# Fitting a helical minibinder to a fungal ferroxidase

The binding site on this fungal ferroxidase posed a problem of mixed chemistry. Its beta strands and flanking loops placed nonpolar side chains among hydroxyl groups and charges, so a binder had to cover the former without leaving the latter short of partners.

Target sequence: MDHLTEYLEEKLDELDVDGSDVEYSLSTCGKSGVLTVKLGDRGTYVINKQPPNKQIWLSSPISGPKRYDYDLDHRVWFYHRDGDLMHDLLNRELRELLGDETISVDLAEQED

Starting binder, 64 residues: SEELLKKMIKILENGARQIKGWKEFAEKDAENEDEKEIAGEFMRIYLKDTAKQVFELLKKLLNQ

The predicted pose of the binder on its target:
Amino acid sequence: MDHLTEYLEEKLDELDVDGSDVEYSLSTCGKSGVLTVKLGDRGTYVINKQPPNKQIWLSSPISGPKRYDYDLDHRVWFYHRDGDLMHDLLNRELRELLGDETISVDLAEQED
Amino acid sequence: SEELLKKMIKILENGARQIKGWKEFAEKDAENEDEKEIAGEFMRIYLKDTAKQVFELLKKLLNQ
């Protein structure tokens, strides 16, 4: 989450996206991390990490609600029903929304 | 101006769509009460986000 937050902050600042903002906070109720990526009138992504389930829940302004599980072997977040990867969804959608093909989200869940 | 009003309508439409999507998720896809609560959390986040954006545009409209 920290790497994703920092990456998006840098990218949105570089692109000077009107009305954009990246916020990270803790949920008062669930003690979970919530990342909010505001893209102005393009919409808002909300990403909520759920420690008890070891899941990430994502809300896309384009594709709606998503749930991702962590694959320890491949070190990726994936959706078990179709195998879609969280970073692939983010790269695909953000590149389209922002018009920047250099966007490459990589989640820092890998070991050195 | 009319541009501000159009932006407010779009923001409201986007927020309503997101809230409806999570409501439907809570009713049809959530597997337990914890997942329904998570869906509710998303709905509250989008409600707050939508309200903040509309309020900011209202302030601009009133300062014209």
């Amino acid at each position: 989450m920290d790497h994703l937050t920092e990456y998006l902050e840098e990218k949105l600042d570089e692109l000077d996206v009107d009305g954009s903002d990246v916020e990270y906070s803790l949920s008062t109720c669930g003690k979970s991390g919530v990342l909010t990526v505001k893209l102005g009138d393009r919409g808002t992504y909300v990403i909520n990490k759920q420690p008890p389930n070891k899941q990430i829940w994502l809300s896309s302004p384009i594709s709606g609600p998503k749930r991702y599980d962590y694959d320890l072997d491949h070190r990726v977040w994936f959706y078990h029903r179709d195998g879609d990867l969280m970073h692939d969804l983010l790269n695909r959608e953000l590149r389209e929304l922002l018009g920047d093909e250099t966007i490459s989200v990589d989640l820092a869940e890998q070991e050195d | 101006s009319e541009e501000l009003l159009k932006k407010m309508i779009k923001i409201l439409e986007n927020g309503a769509r997101q809230i409806k999507g999570w409501k439907e998720f809570a009713e049809k896809d959530a597997e337990n009460e914890d997942e329904k609560e998570i869906a509710g959390e998303f709905m509250r986040i989008y409600l707050k986000d939508t309200a903040k954006q509309v309020f900011e545009l209202l302030k601009k409209l009133l300062n014209q």

All structures and outcomes described here were computed, not measured in experiments. Each variant carried two binder mutations and was compared with its parent, the best design up to that point.

## The sheet face and its borders

The first variant combined Phe25 to His with Tyr46 to Trp, and ranked far below the parent for predicted binding. Phe25 had rested on target Trp57, Pro65 and Arg67, while Tyr46 had hydrogen-bonded to target Ser59 and the Thr44 backbone. No reliable bound structure emerged, so the effects of a more polar ring at 25 and a bulkier one at 46 could not be separated.

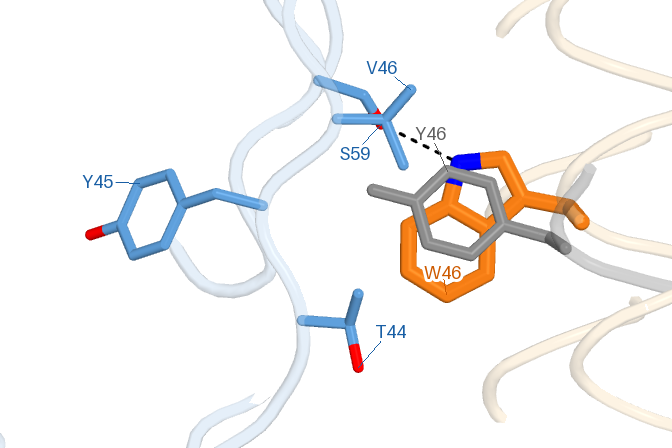
Tyr46 to Trp near target Thr44, Val46 and Ser59, with the old side chain gray, the new one orange and target residues blue. Here and below, any dashes link polar atoms that lie close in one sampled model; some don't hold up in repeat predictions, and the text doesn't count them.

For Arg17 to Tyr with Glu41 to Gln, the predicted result was parity with the parent. Position 17 still only grazed the target loop at Pro61. Gln41 replaced faint contacts with a hydrogen bond to target Gln50, but an exposed bond competes with water and may add little.

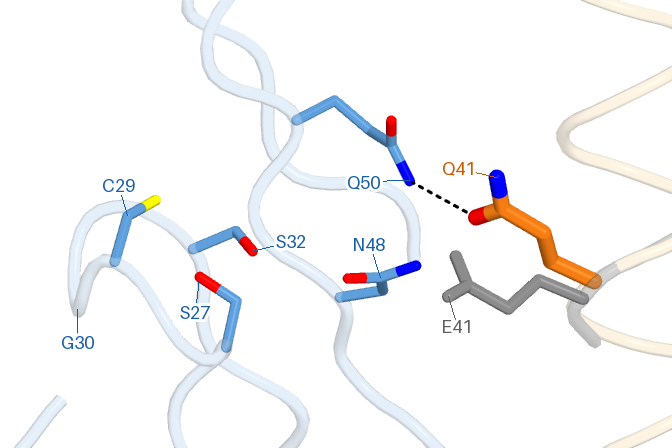
Glu41 to Gln near target Ser27, Cys29, Ser32, Asn48 and Gln50.

Modeling suggested that Glu41 to Thr with Tyr46 to Lys cost much of the binder's affinity. Thr41 made no lasting contact, and Lys46 merely brushed target Thr44 and Ser59, losing the tyrosine's packing and hydrogen bonds. The salt bridge from binder Asp49 to target Lys38 also disappeared. A charge poorly compensated against the sheet was a plausible cause.

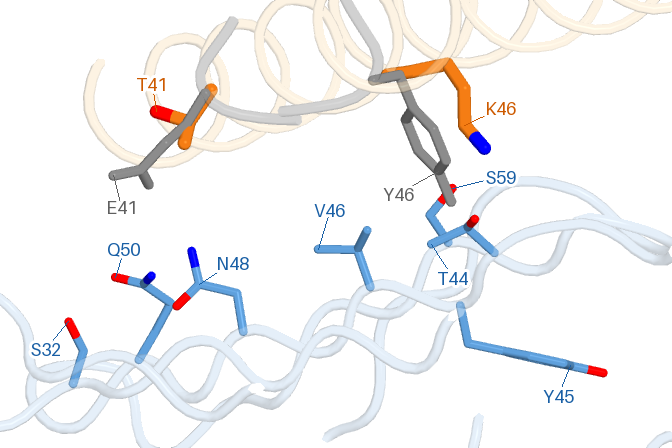
Tyr46 to Lys and Glu41 to Thr, with target Thr44, Val46, Asn48 and Ser59.

The variant with Gln18 to Asp and Ile38 to Leu ranked about level with the parent for predicted binding. Leucine covered target Gln50 and Trp57 as its isomer had. Asp18 gave up hydrogen bonds to target Ser59 and the Ser60 backbone, which suggested that these were dispensable.

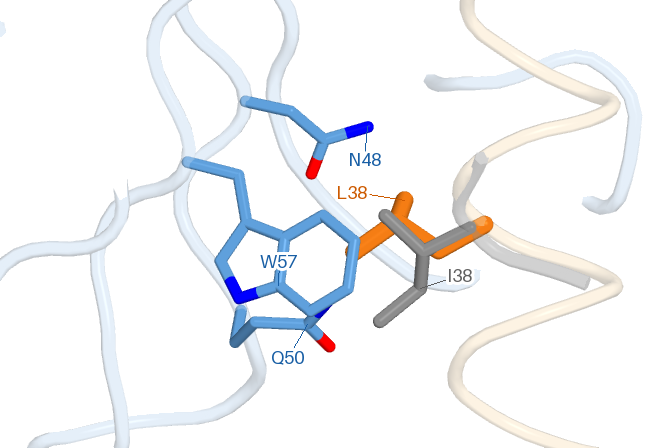
Ile38 to Leu beside target Asn48, Gln50 and Trp57.

## Around target Trp57

Phe25 to Tyr with Asp49 to Ala also gave predicted parity. Tyr25 kept an aromatic ring on target Trp57 and Pro65, though it no longer packed on Arg67. Ala49 surrendered both the salt bridge to target Lys38 and a hydrogen bond to Thr44. Those bonds may only have repaid the cost of stripping water from the aspartate.

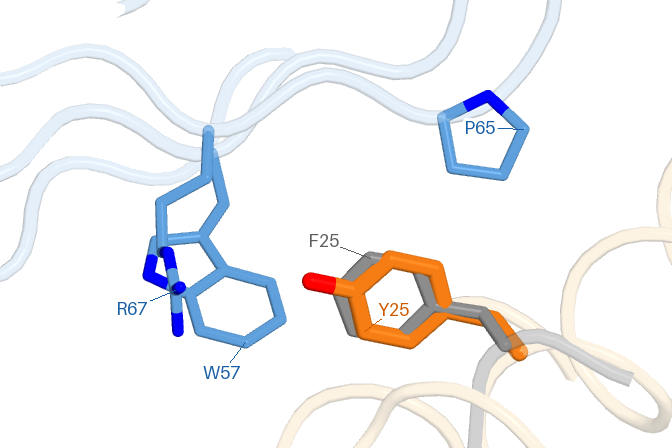
Phe25 to Tyr beside target Trp57, Pro65 and Arg67.

With Phe25 to Met and Glu35 to Arg, the binder was predicted to lose affinity. Met25 reached target Pro65 and Arg67 but no longer packed on Trp57. Arg35 turned a salt bridge with target Arg67 into a meeting of positive charges, although binder Asp29 picked up a bridge to that arginine. Either mutation could have been responsible.

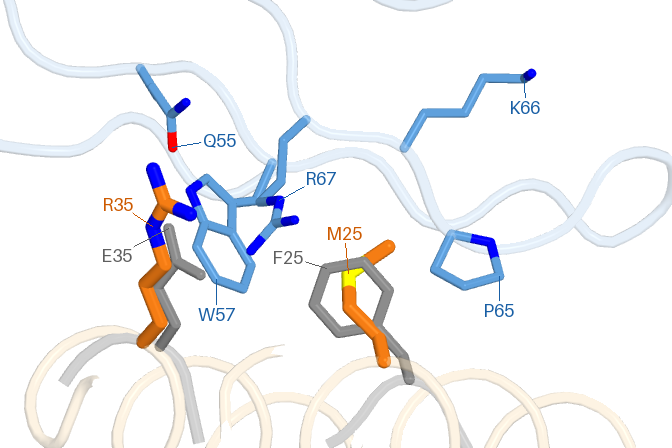
Phe25 to Met and Glu35 to Arg around target Trp57, Pro65 and Arg67.

Pairing Phe25 to Ile with Gln53 to Leu ranked below the parent for predicted binding. Ile25 still met target Trp57 and Pro65, while Leu53 lost the glutamine's light touch on target Gly40 and Thr44. Tyrosine at 25 had kept the same partners without penalty, so a broad, flat ring may have mattered, although Leu53 could have contributed.

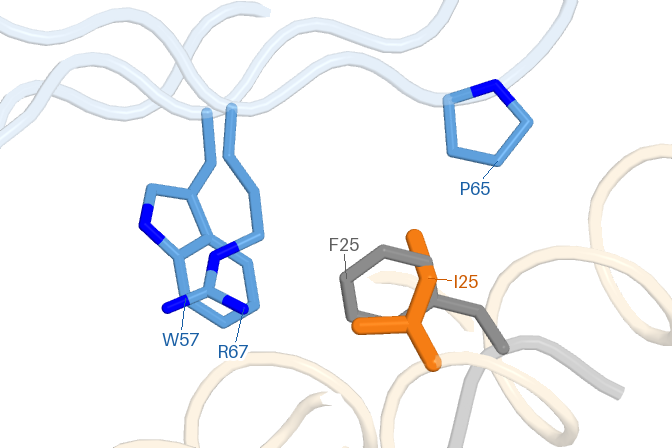
Phe25 to Ile beside target Trp57, Pro65 and Arg67.

For Trp22 to Tyr with Ile45 to Met, the prediction was a large loss. Trp22 had spanned target Trp57, Ser59 and Pro65 and hydrogen-bonded to the serine, while Ile45 had covered target Val34 and Val46. The variant could not be placed on the target with confidence. A smaller ring and a more flexible chain may each have loosened the fit.

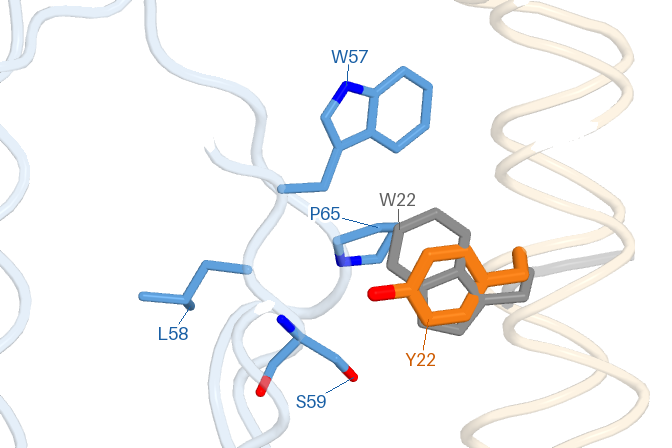
Trp22 to Tyr beside target Trp57, Leu58, Ser59 and Pro65.

Modeling suggested a steep fall in affinity upon Ala39 to Trp with Gln53 to Asn. Both original residues had made only marginal contact, Ala39 with target Trp57 and Gln53 with target Gly40 and Thr44. The alanine may have occupied a space too tight for an indole ring, but without a dependable complex this remained conjecture.

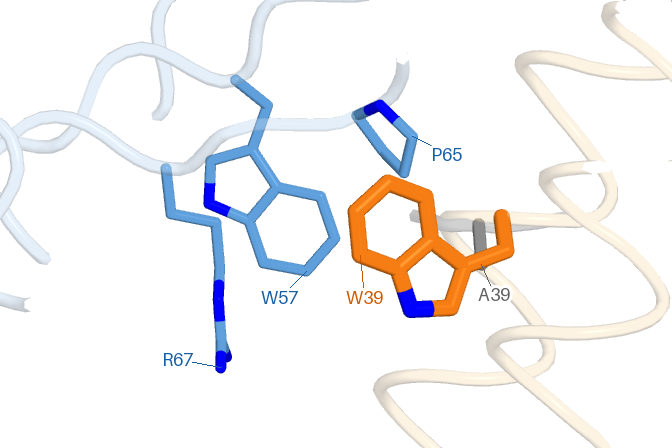
Ala39 to Trp near target Trp57, Pro65 and Arg67.

The variant with Arg17 to Glu and Glu35 to Asp matched the parent in predicted binding. Glu17 lost an already faint contact with target Pro61. Asp35, though shorter, preserved the packing on target Trp57 and the salt bridge to Arg67. Charge appeared to count for more than length at position 35.

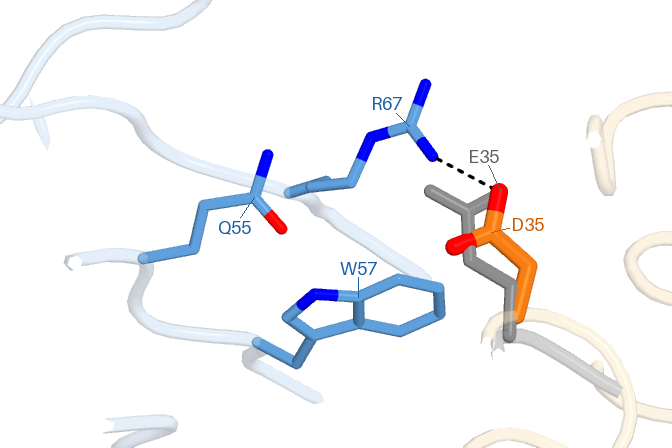
Glu35 to Asp beside target Gln55, Trp57 and Arg67.

## Along the second helix

For Glu41 to Asp with Asp49 to Ile, the predicted result was again parity. Asp41 had no consistent partner, and Ile49 traded the aspartate's polar bonds for glancing contacts with target Thr36, Lys38, Thr44 and Val46. A new salt bridge between binder Glu31 and target Arg81 may have offset some loss, but position 49 again seemed not to need a charge.

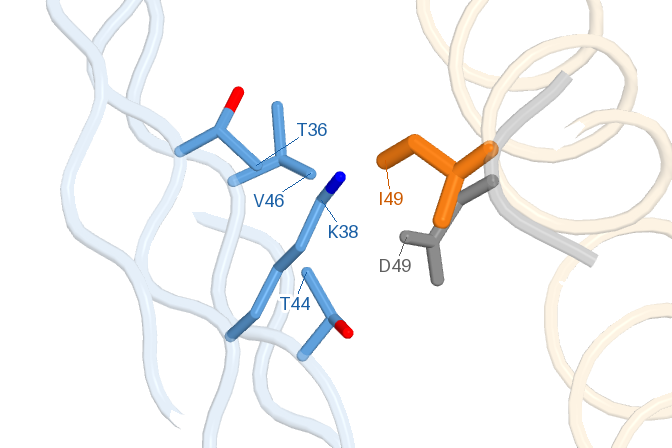
Asp49 to Ile among target Thr36, Lys38, Thr44 and Val46.

Combining Glu41 to Asp with Phe42 to Thr was predicted to weaken binding. Phe42 had covered target Val46, Asn48, Trp57 and Ser59, whereas Thr42 packed only on Val46. Binder Asp41 hydrogen-bonded to target Thr28 and had been tolerated in the preceding variant, so lost coverage at 42 was the likelier explanation.

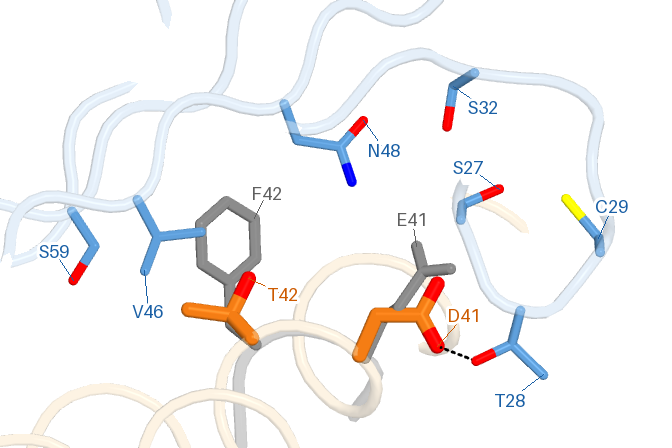
Phe42 to Thr and Glu41 to Asp, with target Thr28, Val46, Asn48 and Ser59.

The variant with Asp49 to Thr and Lys52 to Glu ranked above the parent for predicted binding. Lys52 had sat close to the like charge of target Lys38, and Glu52 formed a salt bridge with it instead. Thr49 replaced the aspartate's polar bonds with packing on target Lys38 and Thr44. The pair thus moved the lysine's acidic partner one helical turn along and probably relieved a repulsion. This variant became the parent.

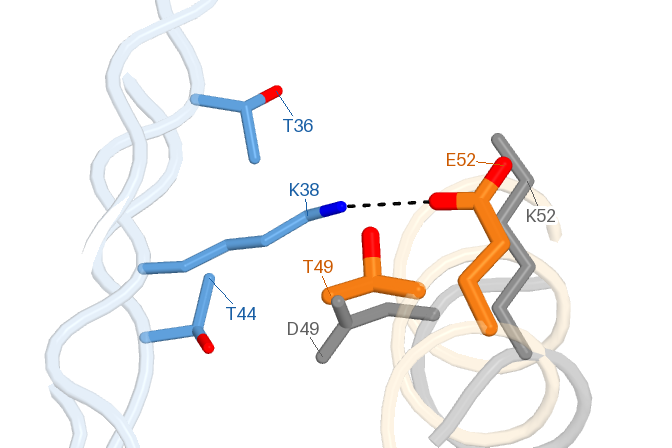
Asp49 to Thr and Lys52 to Glu beside target Thr36, Lys38 and Thr44.

## The loops and neighboring strands

Lys10 to Arg with Gln53 to Glu left predicted binding about level with the new parent. Arg10 kept the lysine's packing on target Asp41 and added a salt bridge. Glu53 lost the hydrogen bond that Gln53 made in this parent to the backbone of target Gly40. The changes may have cancelled, or both may have been minor.

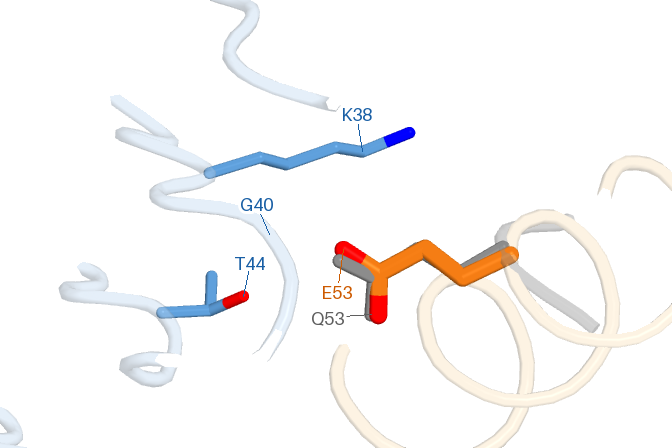
Gln53 to Glu near target Lys38, Gly40 and Thr44.

Modeling suggested that the binder gained affinity upon Gly21 to Arg with Tyr46 to Asn. Glycine had scarcely reached target Pro65, whereas Arg21 packed on target Gly64 and Pro65 and hydrogen-bonded to the backbone of Pro61 and Ile62. Arginine suits such a loop because it offers several donors to exposed carbonyls. Asn46 lost the tyrosine's packing but kept a hydrogen bond to target Ser59, which Lys46 had lacked. Binder Arg17 and Gln18 each lost a hydrogen bond, while Gln53 gained one to target Thr44. The benefit could not be assigned to one mutation, and both were carried forward.

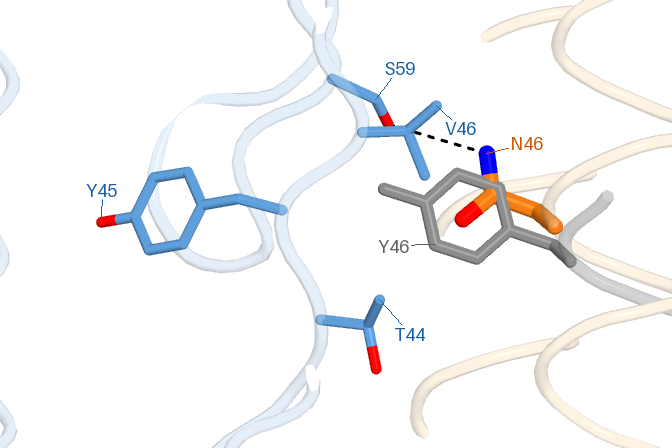
Tyr46 to Asn beside target Thr44, Val46 and Ser59.

The variant with Asp34 to Tyr and Phe42 to Met ranked above that parent for predicted binding. Asp34 had lacked a stable partner, but Tyr34 hydrogen-bonded to target Gln50 and Asn53 and packed on the latter. Met42 preserved the phenylalanine's contacts with target Val46, Asn48, Trp57, Leu58 and Ser59, as Thr42 had not. The enlarged interface plausibly explained the gain, though methionine may also have fitted better. Both mutations were kept.

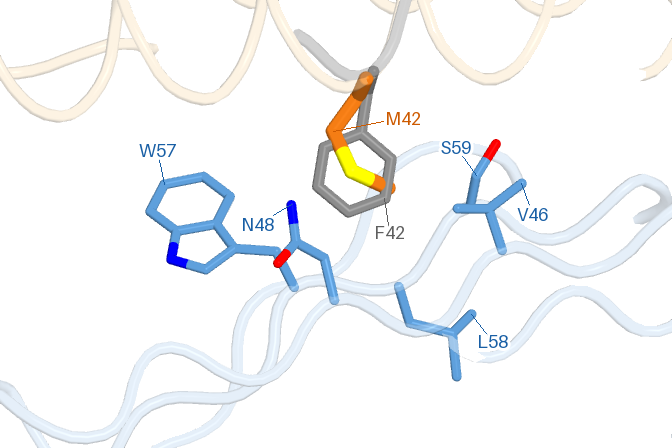
Phe42 to Met against target Val46, Asn48, Trp57, Leu58 and Ser59.

## The assembled interface

This last variant was the best overall, with a confidently modeled interface and predicted binding far better than that of the starting design. It carried Gly21 to Arg, Asp34 to Tyr, Phe42 to Met, Tyr46 to Asn, Asp49 to Thr and Lys52 to Glu.

Final binder: SEELLKKMIKILENGARQIKRWKEFAEKDAENEYEKEIAGEMMRINLKTTAEQVFELLKKLLNQ

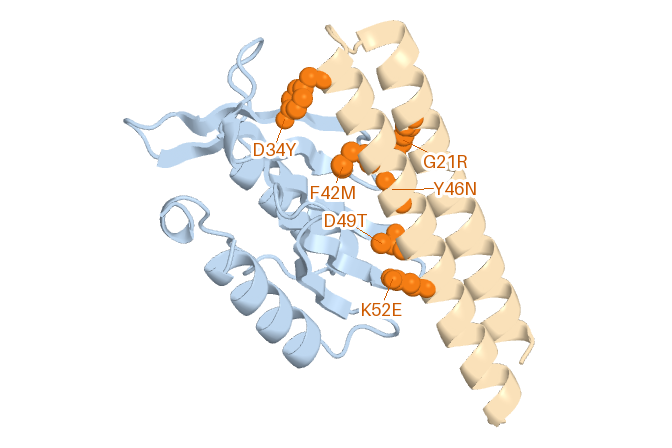
The final complex, with the target pale blue, the binder pale orange and side chains that differ from the start as orange spheres.

The predictions favored a nonpolar core over target Trp57, Pro65 and Val46. In the binder, this meant Trp22, Phe or Tyr at 25, Ile or Leu at 38, Met or Phe at 42, and Ile45, with a small residue retained at 39. At 46 they favored a neutral side chain that hydrogen-bonded to target Ser59.

Around this core, they favored an acid at 35 facing target Arg67, and Thr49 with Glu52 beside target Lys38. Arg21 and Tyr34 extended the interface to the target's Pro61 loop and Asn53, while binder positions 17 and 18 were permissive. Because the mutations came in pairs, individual preferences remained inferences. On that evidence, the features to avoid were positive charges facing target Lys38 or Arg67, loss of the six-membered ring at 25, smaller side chains at 22 or 42, bulk at 39, and Trp or Lys at 46.